# Reading a nanobody interface, one mutant at a time

The target is a DUF1878 domain-containing protein from Bacillus, and the binder is a nanobody, a single antibody domain that reaches its target mainly through three loops, CDR1, CDR2 and CDR3. Every structure and every outcome here is computed, not measured, so each claim about binding is a prediction from a model.

Target sequence: MENMELEDRLALIEFRQQLLFENTEFSRFLFETKVTKEQLDRIFDLMDALSEEIREEKLITHSSYEQQIYEIVPAKRGNYHFAESISRILHEGRRWPEVFEHVYGSMEKFKSYLNKK

Starting nanobody sequence: EVQLLESGGGLVQPGGSLRLSCAASGRTLSNVYVAWFRQAPGKERELVSEISHGGITSYADSVKGRFTISRDNSKNTLYLQMNSLKPEDTAVYYCNAAIYEFITYTDYWGQGTLVTVSS

Computed backbone of the complex, before any changes:
Amino acid sequence: MENMELEDRLALIEFRQQLLFENTEFSRFLFETKVTKEQLDRIFDLMDALSEEIREEKLITHSSYEQQIYEIVPAKRGNYHFAESISRILHEGRRWPEVFEHVYGSMEKFKSYLNKK
Amino acid sequence: EVQLLESGGGLVQPGGSLRLSCAASGRTLSNVYVAWFRQAPGKERELVSEISHGGITSYADSVKGRFTISRDNSKNTLYLQMNSLKPEDTAVYYCNAAIYEFITYTDYWGQGTLVTVSS
Repeated sequence: MENMELEDRLALIEFRQQLLFENTEFSRFLFETKVTKEQLDRIFDLMDALSEEIREEKLITHSSYEQQIYEIVPAKRGNYHFAESISRILHEGRRWPEVFEHVYGSMEKFKSYLNKK
Repeated sequence: EVQLLESGGGLVQPGGSLRLSCAASGRTLSNVYVAWFRQAPGKERELVSEISHGGITSYADSVKGRFTISRDNSKNTLYLQMNSLKPEDTAVYYCNAAIYEFITYTDYWGQGTLVTVSS
């Protein structure tokens, strides 16, 4: 029992050390918001699923996207800035850029950002 | 080690067409973000077109409708078909691949191929 708890704590510390070492906008965001490795794996799975839906020309609203993020990271429920930031920062890193563009790309407040791409 | 080699550049008249190729070695480009960038003299490098990890294509507004990006996974080669070329398209064109292993990022660039559109 305590060995499993210790190994979970060590895995968490190693993940957070990796985030500090990478020192990118995304890794700093994950560190600061305390996203766990398991939550991040689920976020990545969600990004792949959304990319597939976009390829299939399905509509994804920002509220639908945000709700799915909140299911993964319940501590951030209602924090739409958290959900926006995930897709925006991934877009900056050229990782699933279609998600931010599809979900937020028609919003006036983001048009200036997208034009700088 | 991943290597990207562009070819197909050259001199072409306005309204003409060219097809750029980017042959990759060292790793397959299937399910990898790939893109074409260009840099005109005295300007910053700009994104021309991309294929996301998820297979979604997108284009800069200045080339939309004229350029087509594609990937042939069996040849491990990225293409850019350029039609209705304009003098403003004159630039060195670079192939790019961005590879993620979880949160670790590696960026690969070719040496570039020159496209000159001139009457």

Residues are numbered sequentially along each chain, not by an antibody scheme.

The target's site combines helices with a loop. One part is largely greasy, with L19, L30, L40 and F44 near the polar Q18 and the acidic E22. The loop brings two arginines, R94 and R95, followed by W96 and P97. Beyond it lie the acidic E98 and E101, with R55 nearby.

In the starting model, the binder's CDR2 sits over P97, E98 and R55. Its CDR3 covers the arginines and reaches the greasy part, while Y33 in CDR1 packs against R94. Each mutant below is compared with the current lead, the best design so far. Before reading each outcome, try to guess it from the swaps.

## 1. S52->H and D107->E

Here's my read on S52->H with D107->E: probably a loss in affinity, and a large one. The current lead stays.

In the lead, the binder's S52 in CDR2 rests on the target's P97 and hydrogen-bonds to E98, while D107 in CDR3 forms a salt bridge with R94. The model can't place either new side chain reliably. Glutamate keeps the negative charge but is longer, and histidine is much larger than serine, so a size mismatch is a plausible cause. The pair can't say which swap matters.

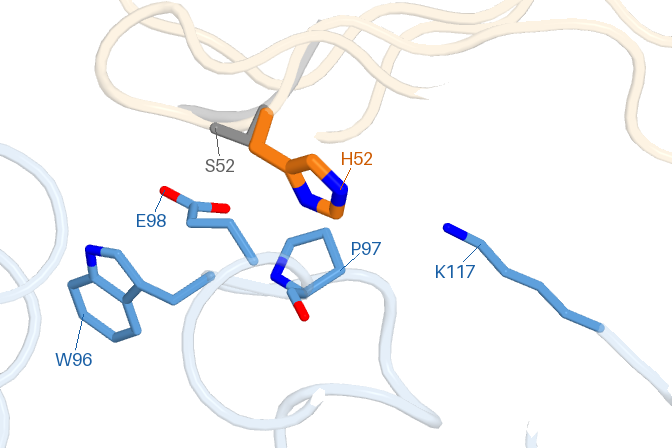
S52->H laid onto the earlier design's pose, near target residues W96, P97, E98 and K117, with the old side chain gray, the new one orange and the target blue. In every panel, a dashed line is a polar contact in that particular model; the text follows the consensus of the predictions, so the two can differ.

## 2. G55->W and T104->Y

The predicted affinity of the G55->W, T104->Y mutant, set against the current lead, comes out far behind. The lead is unchanged.

G55, in the binder's CDR2, only grazes the target's R55. T104, in CDR3, does more, hydrogen-bonding to E22 and packing against it. Both replacements are large aromatics, and neither settles into a dependable position in the model. Bulk is the likely problem, though the two swaps aren't separated.

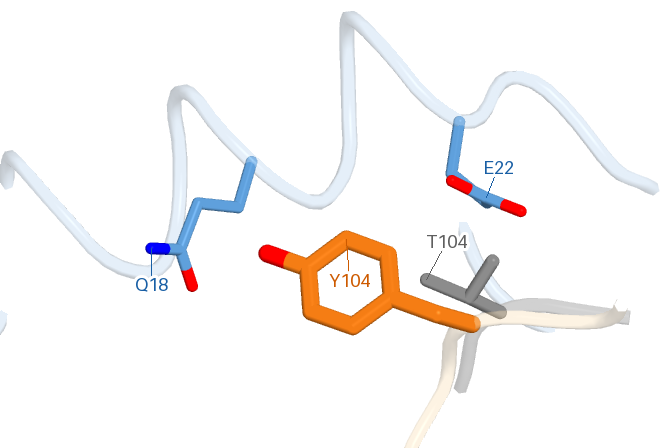
T104->Y beside target residues Q18 and E22.

## 3. Y100->V and I103->L

If the binder undergoes Y100->V and I103->L, its complex with the target is predicted to form much less readily. The lead carries on as before.

Y100 in CDR3 packs on the target's R95 and uses its side chain to hydrogen-bond to the backbone of G93. I103 sits against Q18, L19 and E22. Valine has neither tyrosine's ring nor its hydroxyl, which may be costly here. Leucine is a much milder change, but the contacts of both new residues are unresolved, so its share of the loss is unknown.

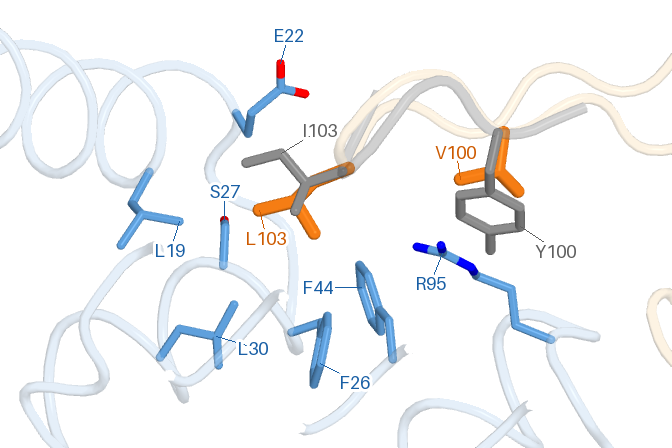
Y100->V and I103->L, with target residues L19, E22, F26, S27, L30, F44 and R95.

## 4. N96->H and S58->P

Computed N96->H plus S58->P vs. the current lead; predicted outcome strongly negative for binding. Neither swap is kept.

N96 in CDR3 hydrogen-bonds to the target's R94. S58 in CDR2 has no lasting contact with the target, but proline restricts the backbone and could disturb the loop from a distance. Histidine is also bulkier than asparagine. With both replacements poorly defined in the model, the loss can't be assigned to one of them.

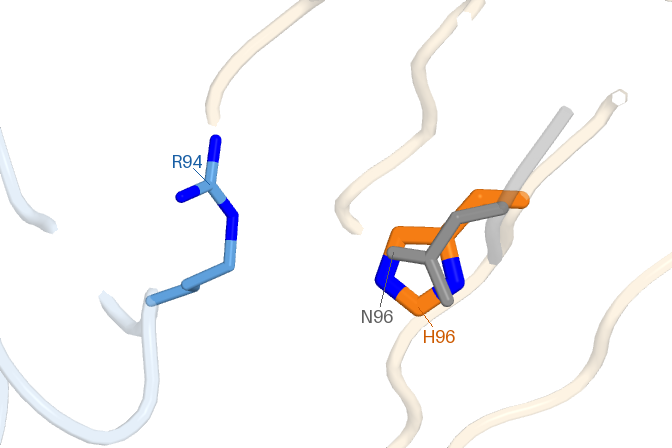
N96->H facing target residue R94.

## 5. S52->H

Here's my read on S52->H alone: probably a loss in affinity, again a large one. The lead keeps its serine.

This mutant isolates one half of the first pair. Serine is small enough to rest on the target's P97 while hydrogen-bonding to E98; histidine has no trustworthy placement there. The likeliest reading is that the larger ring doesn't suit this spot. It also shows that D107->E isn't needed to produce a large predicted loss.

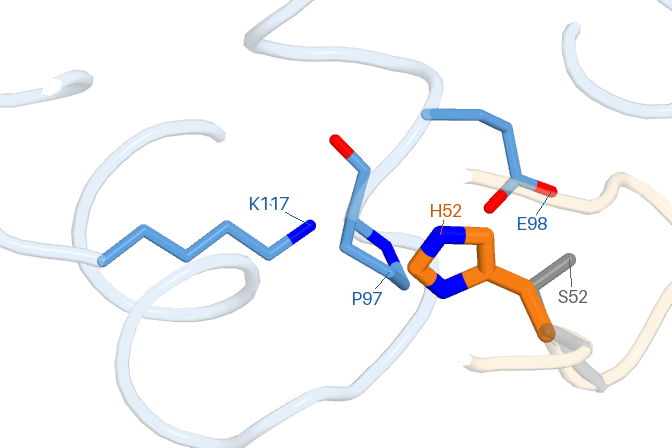
S52->H laid onto the earlier design's pose, near target residues P97, E98 and K117.

## 6. S52->N and I56->Q

The predicted affinity of the S52->N, I56->Q mutant, set against the current lead, comes out far behind. The lead is retained.

I56 in CDR2 packs on the target's I54, R55 and E98, next to S52's contacts with P97 and E98. Glutamine is similar in length to isoleucine but polar, so it may give up useful greasy contact. Asparagine can still hydrogen-bond, yet it is larger than serine. Neither position is resolved in the model, and the blame stays shared.

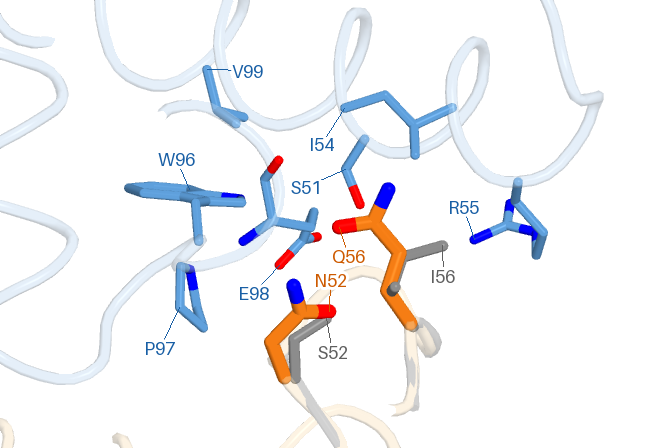
S52->N and I56->Q laid onto the earlier design's pose, with target residues S51, I54, R55, W96, P97, E98 and V99.

## 7. S52->N and G54->S

If the binder undergoes S52->N and G54->S, its complex with the target is predicted to form much less readily. The lead remains in place.

G54's contribution comes from its backbone, which hydrogen-bonds to the target's R55. Serine could in principle keep that backbone bond, but it adds a side chain where there was none. Asparagine likewise adds bulk at position 52. Extra size may be the trouble, although the model gives no firm contacts for either residue and can't divide the effect.

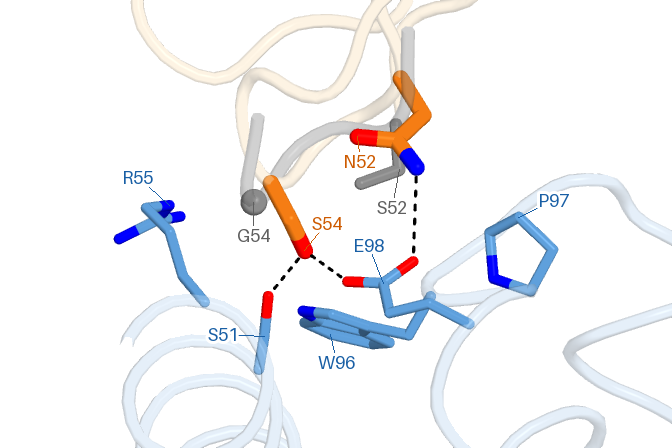
S52->N and G54->S, with target residues S51, R55, W96, P97 and E98.

## 8. S52->T and I56->E

Computed S52->T plus I56->E vs. the current lead; predicted outcome strongly negative for binding. Both swaps are dropped.

Threonine is the gentlest change at 52 so far, keeping serine's hydroxyl and adding a methyl group. Glutamate is more drastic, replacing a greasy side chain with a charged one beside the target's I54, R55 and E98. That loss of greasy character is a reasonable suspect, but the new contacts are undefined and threonine isn't cleared.

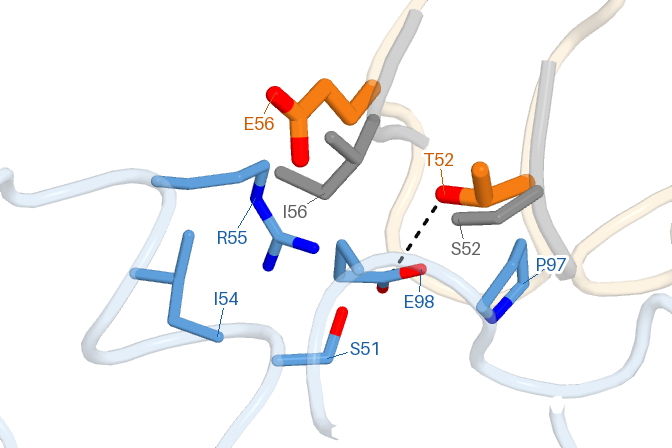
S52->T and I56->E, with target residues S51, I54, R55, P97 and E98.

## 9. Y33->E and F102->D

Here's my read on Y33->E with F102->D: probably a plain loss in affinity. The lead doesn't change.

Y33 in CDR1 packs on the target's R94, where a glutamate might look attractive on charge alone. F102 in CDR3 packs on F15, K37, L40 and F44, and its backbone hydrogen-bonds to R95. Aspartate puts a charge among mostly greasy neighbors, which may be unfavorable. The model is unsure of both new side chains, so the cause stays open.

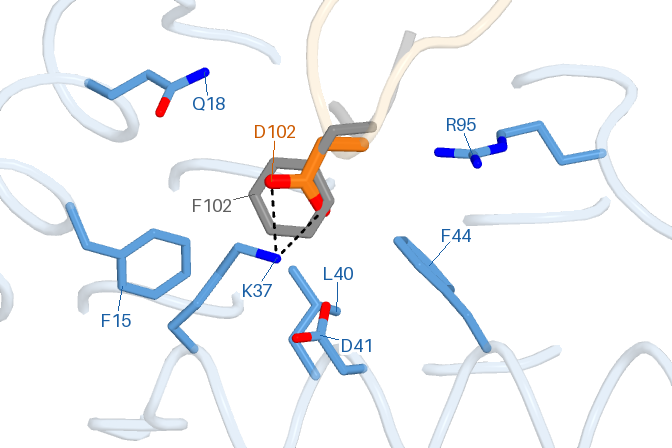
F102->D among target residues F15, Q18, K37, L40, D41, F44 and R95.

## 10. V34->T and F102->G

The predicted affinity of the V34->T, F102->G mutant, set against the current lead, comes out ahead. It becomes the new lead, carrying T34 and G102.

V34 in CDR1 has no lasting target contact, and neither does T34. At 102, glycine removes all the packing on F15, K37, L40 and F44 but keeps the backbone hydrogen bond to R95. The contacts don't explain why losing so much packing should help, and the two swaps share the credit.

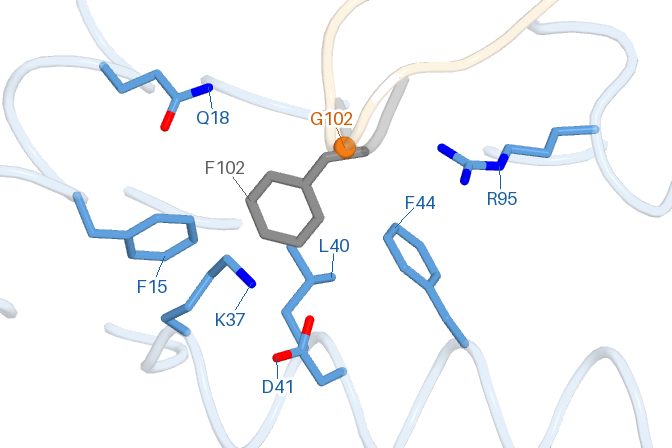
F102->G among target residues F15, Q18, K37, L40, D41, F44 and R95.

## 11. E50->I and N96->Q

If the binder undergoes E50->I and N96->Q, its complex with the target is predicted to form much less readily. The lead with T34 and G102 stands.

E50 in CDR2 packs on the target's P97 but lies close to E101, a like charge. Removing that repulsion sounds helpful, yet the mutant fails to gain. N96 hydrogen-bonds to R94, and glutamine is a longer version of the same amide. Neither replacement has a clear position, so the contacts don't explain the result.

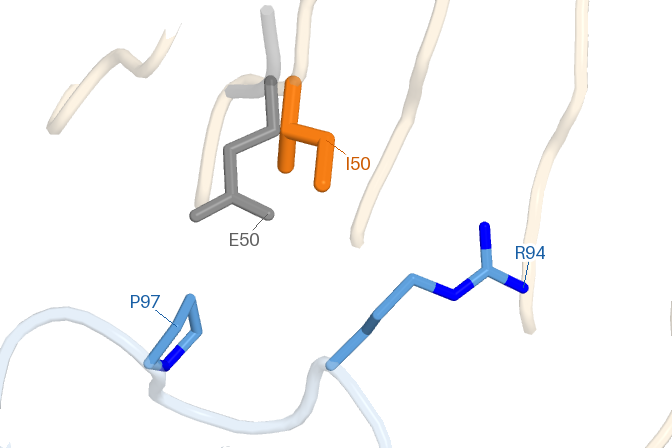
E50->I near target residues R94 and P97.

## 12. A98->I

Computed A98->I vs. the current lead; predicted outcome positive for binding. I98 joins T34 and G102 in the new lead.

A98 in CDR3 makes no steady contact with the target. The larger isoleucine packs on R94, while the binder's Y105 gives up its hydrogen bond to the same arginine. Because this is a single swap, the predicted gain belongs to it. The added packing probably outweighs the lost bond.

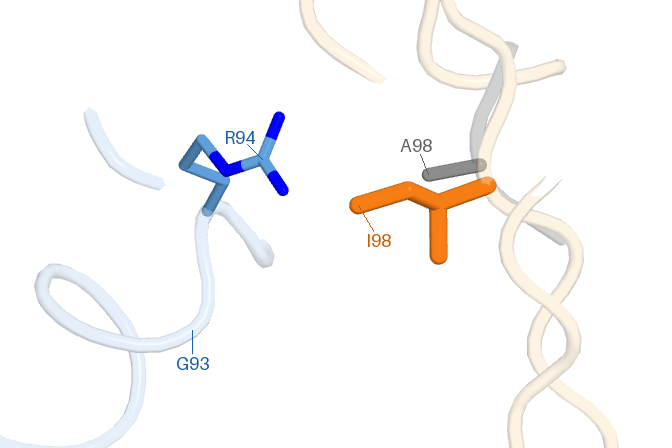
A98->I beside target residues G93 and R94.

## 13. T104->S and Y105->S

Here's my read on T104->S with Y105->S: probably a gain in affinity. Both serines enter the lead.

S104 keeps the hydrogen bond to the target's E22 but loses the packing threonine had there. Y105, which was only brushing T24, becomes a serine that only brushes E22. Little of value seems to be lost, but the contacts show no new interaction that would account for the improvement, and the pair isn't separated.

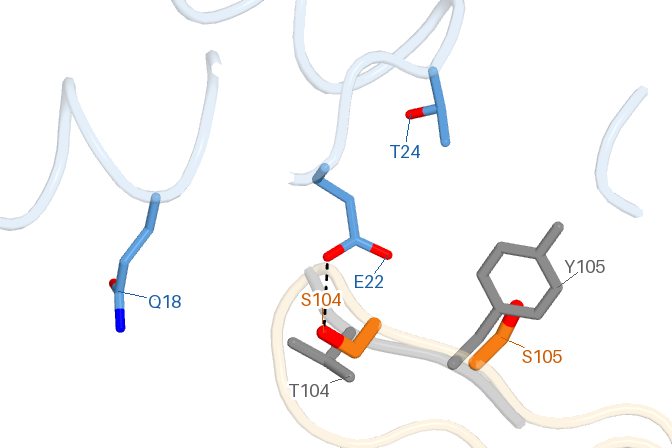
T104->S and Y105->S near target residues Q18, E22 and T24.

## 14. T57->I and Y100->F

The predicted affinity of the T57->I, Y100->F mutant, set against the current lead, comes out ahead. I57 and F100 are carried forward.

Position 57 in CDR2 lacks a steady target contact before and after. Y100's side chain hydrogen-bonds to the backbone of G93 and R94 and packs on R95. Phenylalanine loses the hydroxyl and those bonds, but packs on both R94 and R95. Keeping the aromatic ring may matter more than the hydroxyl, though T57->I could also contribute.

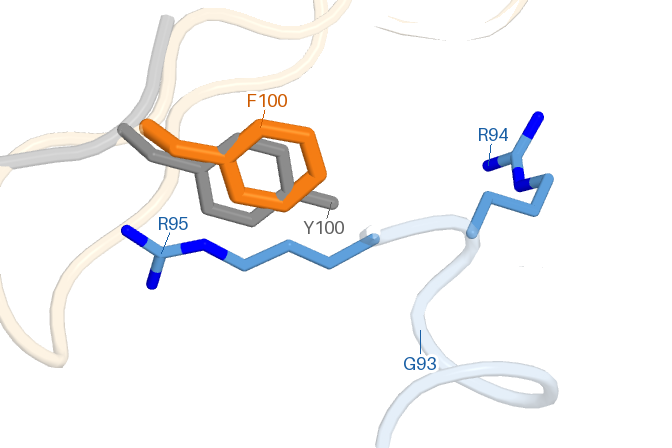
Y100->F beside target residues G93, R94 and R95.

## 15. I56->L

If the binder undergoes I56->L, its complex with the target is predicted to form about as readily. With no clear advantage, the lead keeps isoleucine.

The contacts match the result: either residue packs on the target's I54, R55 and E98. Isoleucine and leucine are equally sized and equally greasy, which probably makes them interchangeable here.

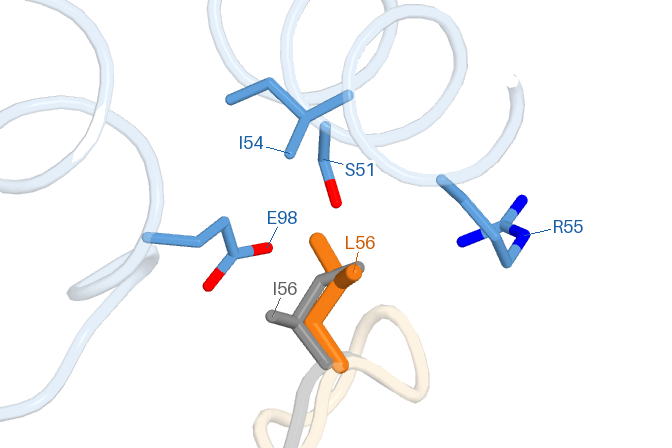
I56->L against target residues S51, I54, R55 and E98.

## 16. N96->Q and I103->S

Computed N96->Q plus I103->S vs. the current lead; predicted outcome strongly negative for binding. The lead is untouched.

Q96 loses the hydrogen bond to the target's R94. S103 gives up packing on Q18, L19 and E22, gaining a hydrogen bond to E22 and some contact with F26. Elsewhere, S104 loses its bond to E22 and D107 its salt bridge with R94. Small, polar serine probably fills the greasy spot poorly, but N96->Q may be just as important.

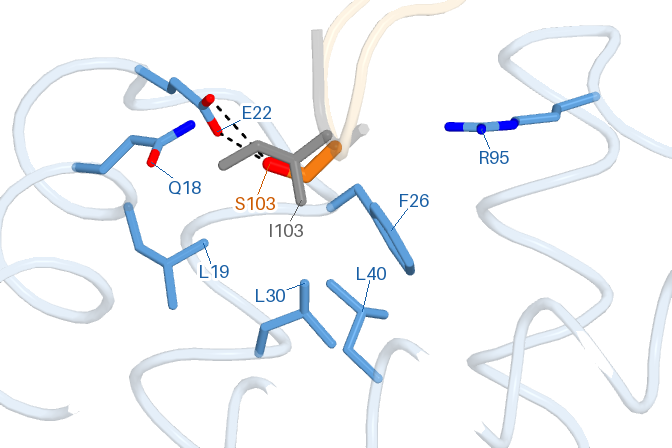
I103->S among target residues Q18, L19, E22, F26, L30, L40 and R95.

## 17. F100->Q

Here's my read on F100->Q: probably a plain loss in affinity. F100 stays in the lead.

Glutamine still packs on the target's R95 but no longer on R94, while the binder's I103 picks up contact with F15. As a single swap, this is direct evidence about position 100. Losing the aromatic ring is the likely reason, and the new contact elsewhere doesn't appear to compensate.

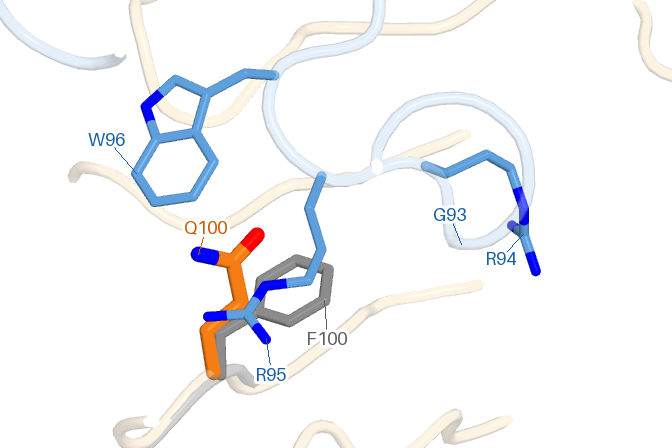
F100->Q beside target residues G93, R94, R95 and W96.

## 18. I98->N and F100->Q

The predicted affinity of the I98->N, F100->Q mutant, set against the current lead, comes out behind. Neither swap is adopted.

N98 merely skims G93, R94 and R95 where I98 packed on R94. Q100 hydrogen-bonds to R95 and packs on R95 and W96. I103 gains contacts with F15 and S27 plus a backbone hydrogen bond to R95, but N96 loses its bond to R94. Two polar side chains probably replace greasy contact poorly, even with several new interactions.

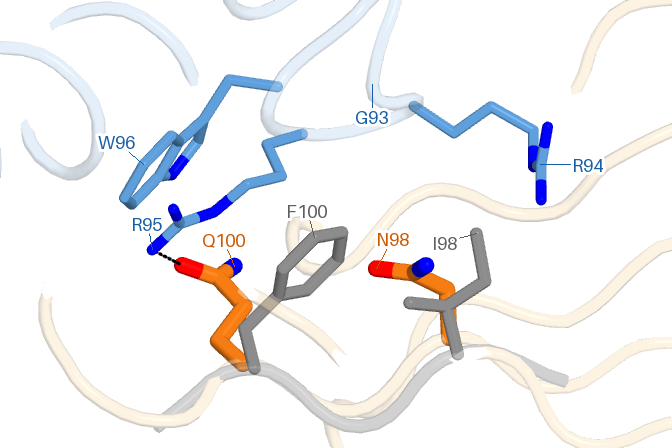
I98->N and F100->Q beside target residues G93, R94, R95 and W96.

## The final design

The overall best is the lead set by the T57->I, Y100->F mutant. It carries V34->T, T57->I, A98->I, Y100->F, F102->G, T104->S and Y105->S, and its predicted improvement over the start is large.

Final nanobody sequence: EVQLLESGGGLVQPGGSLRLSCAASGRTLSNVYTAWFRQAPGKERELVSEISHGGIISYADSVKGRFTISRDNSKNTLYLQMNSLKPEDTAVYYCNAIIFEGISSTDYWGQGTLVTVSS

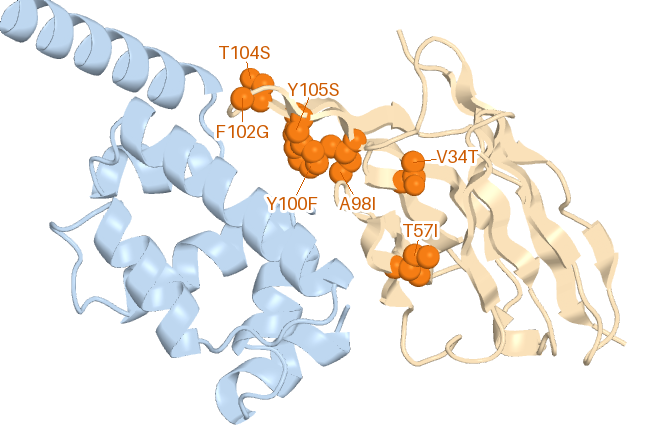
The whole final complex, with the target pale blue, the binder pale orange and the side chains that differ from the start shown as orange spheres.

## What this target wants from a binder

Around the target's R94 and R95, the predictions favor an aromatic side chain at binder position 100 and a greasy one at 98. Glutamine at 100 is predicted to cost affinity by itself. D107 and N96 also engage R94. Every mutant changing them loses, but always alongside another swap or, for D107, one known to be harmful alone, so keeping them is prudent rather than proven.

Over P97, E98 and R55, the predictions favor small S52 and a greasy residue at 56. Histidine at 52 is harmful alone; asparagine and threonine are tested only in losing pairs. Isoleucine and leucine look equivalent at 56, while polar or charged replacements appear only in losing pairs. G54 and E50 are best left alone for now, with the same caution.

Near E22 and L19, a greasy I103 and a small hydroxyl residue at 104 look sensible, though neither position is tested alone. At 102, glycine belongs to a winning pair and aspartate to a losing one, so the large aromatic there seems dispensable.

The broader lesson is to avoid bulk where a small residue already fits, and polar groups where greasy or aromatic packing does the work. Counting contacts isn't enough: some mutants gain them and are still predicted to bind less well.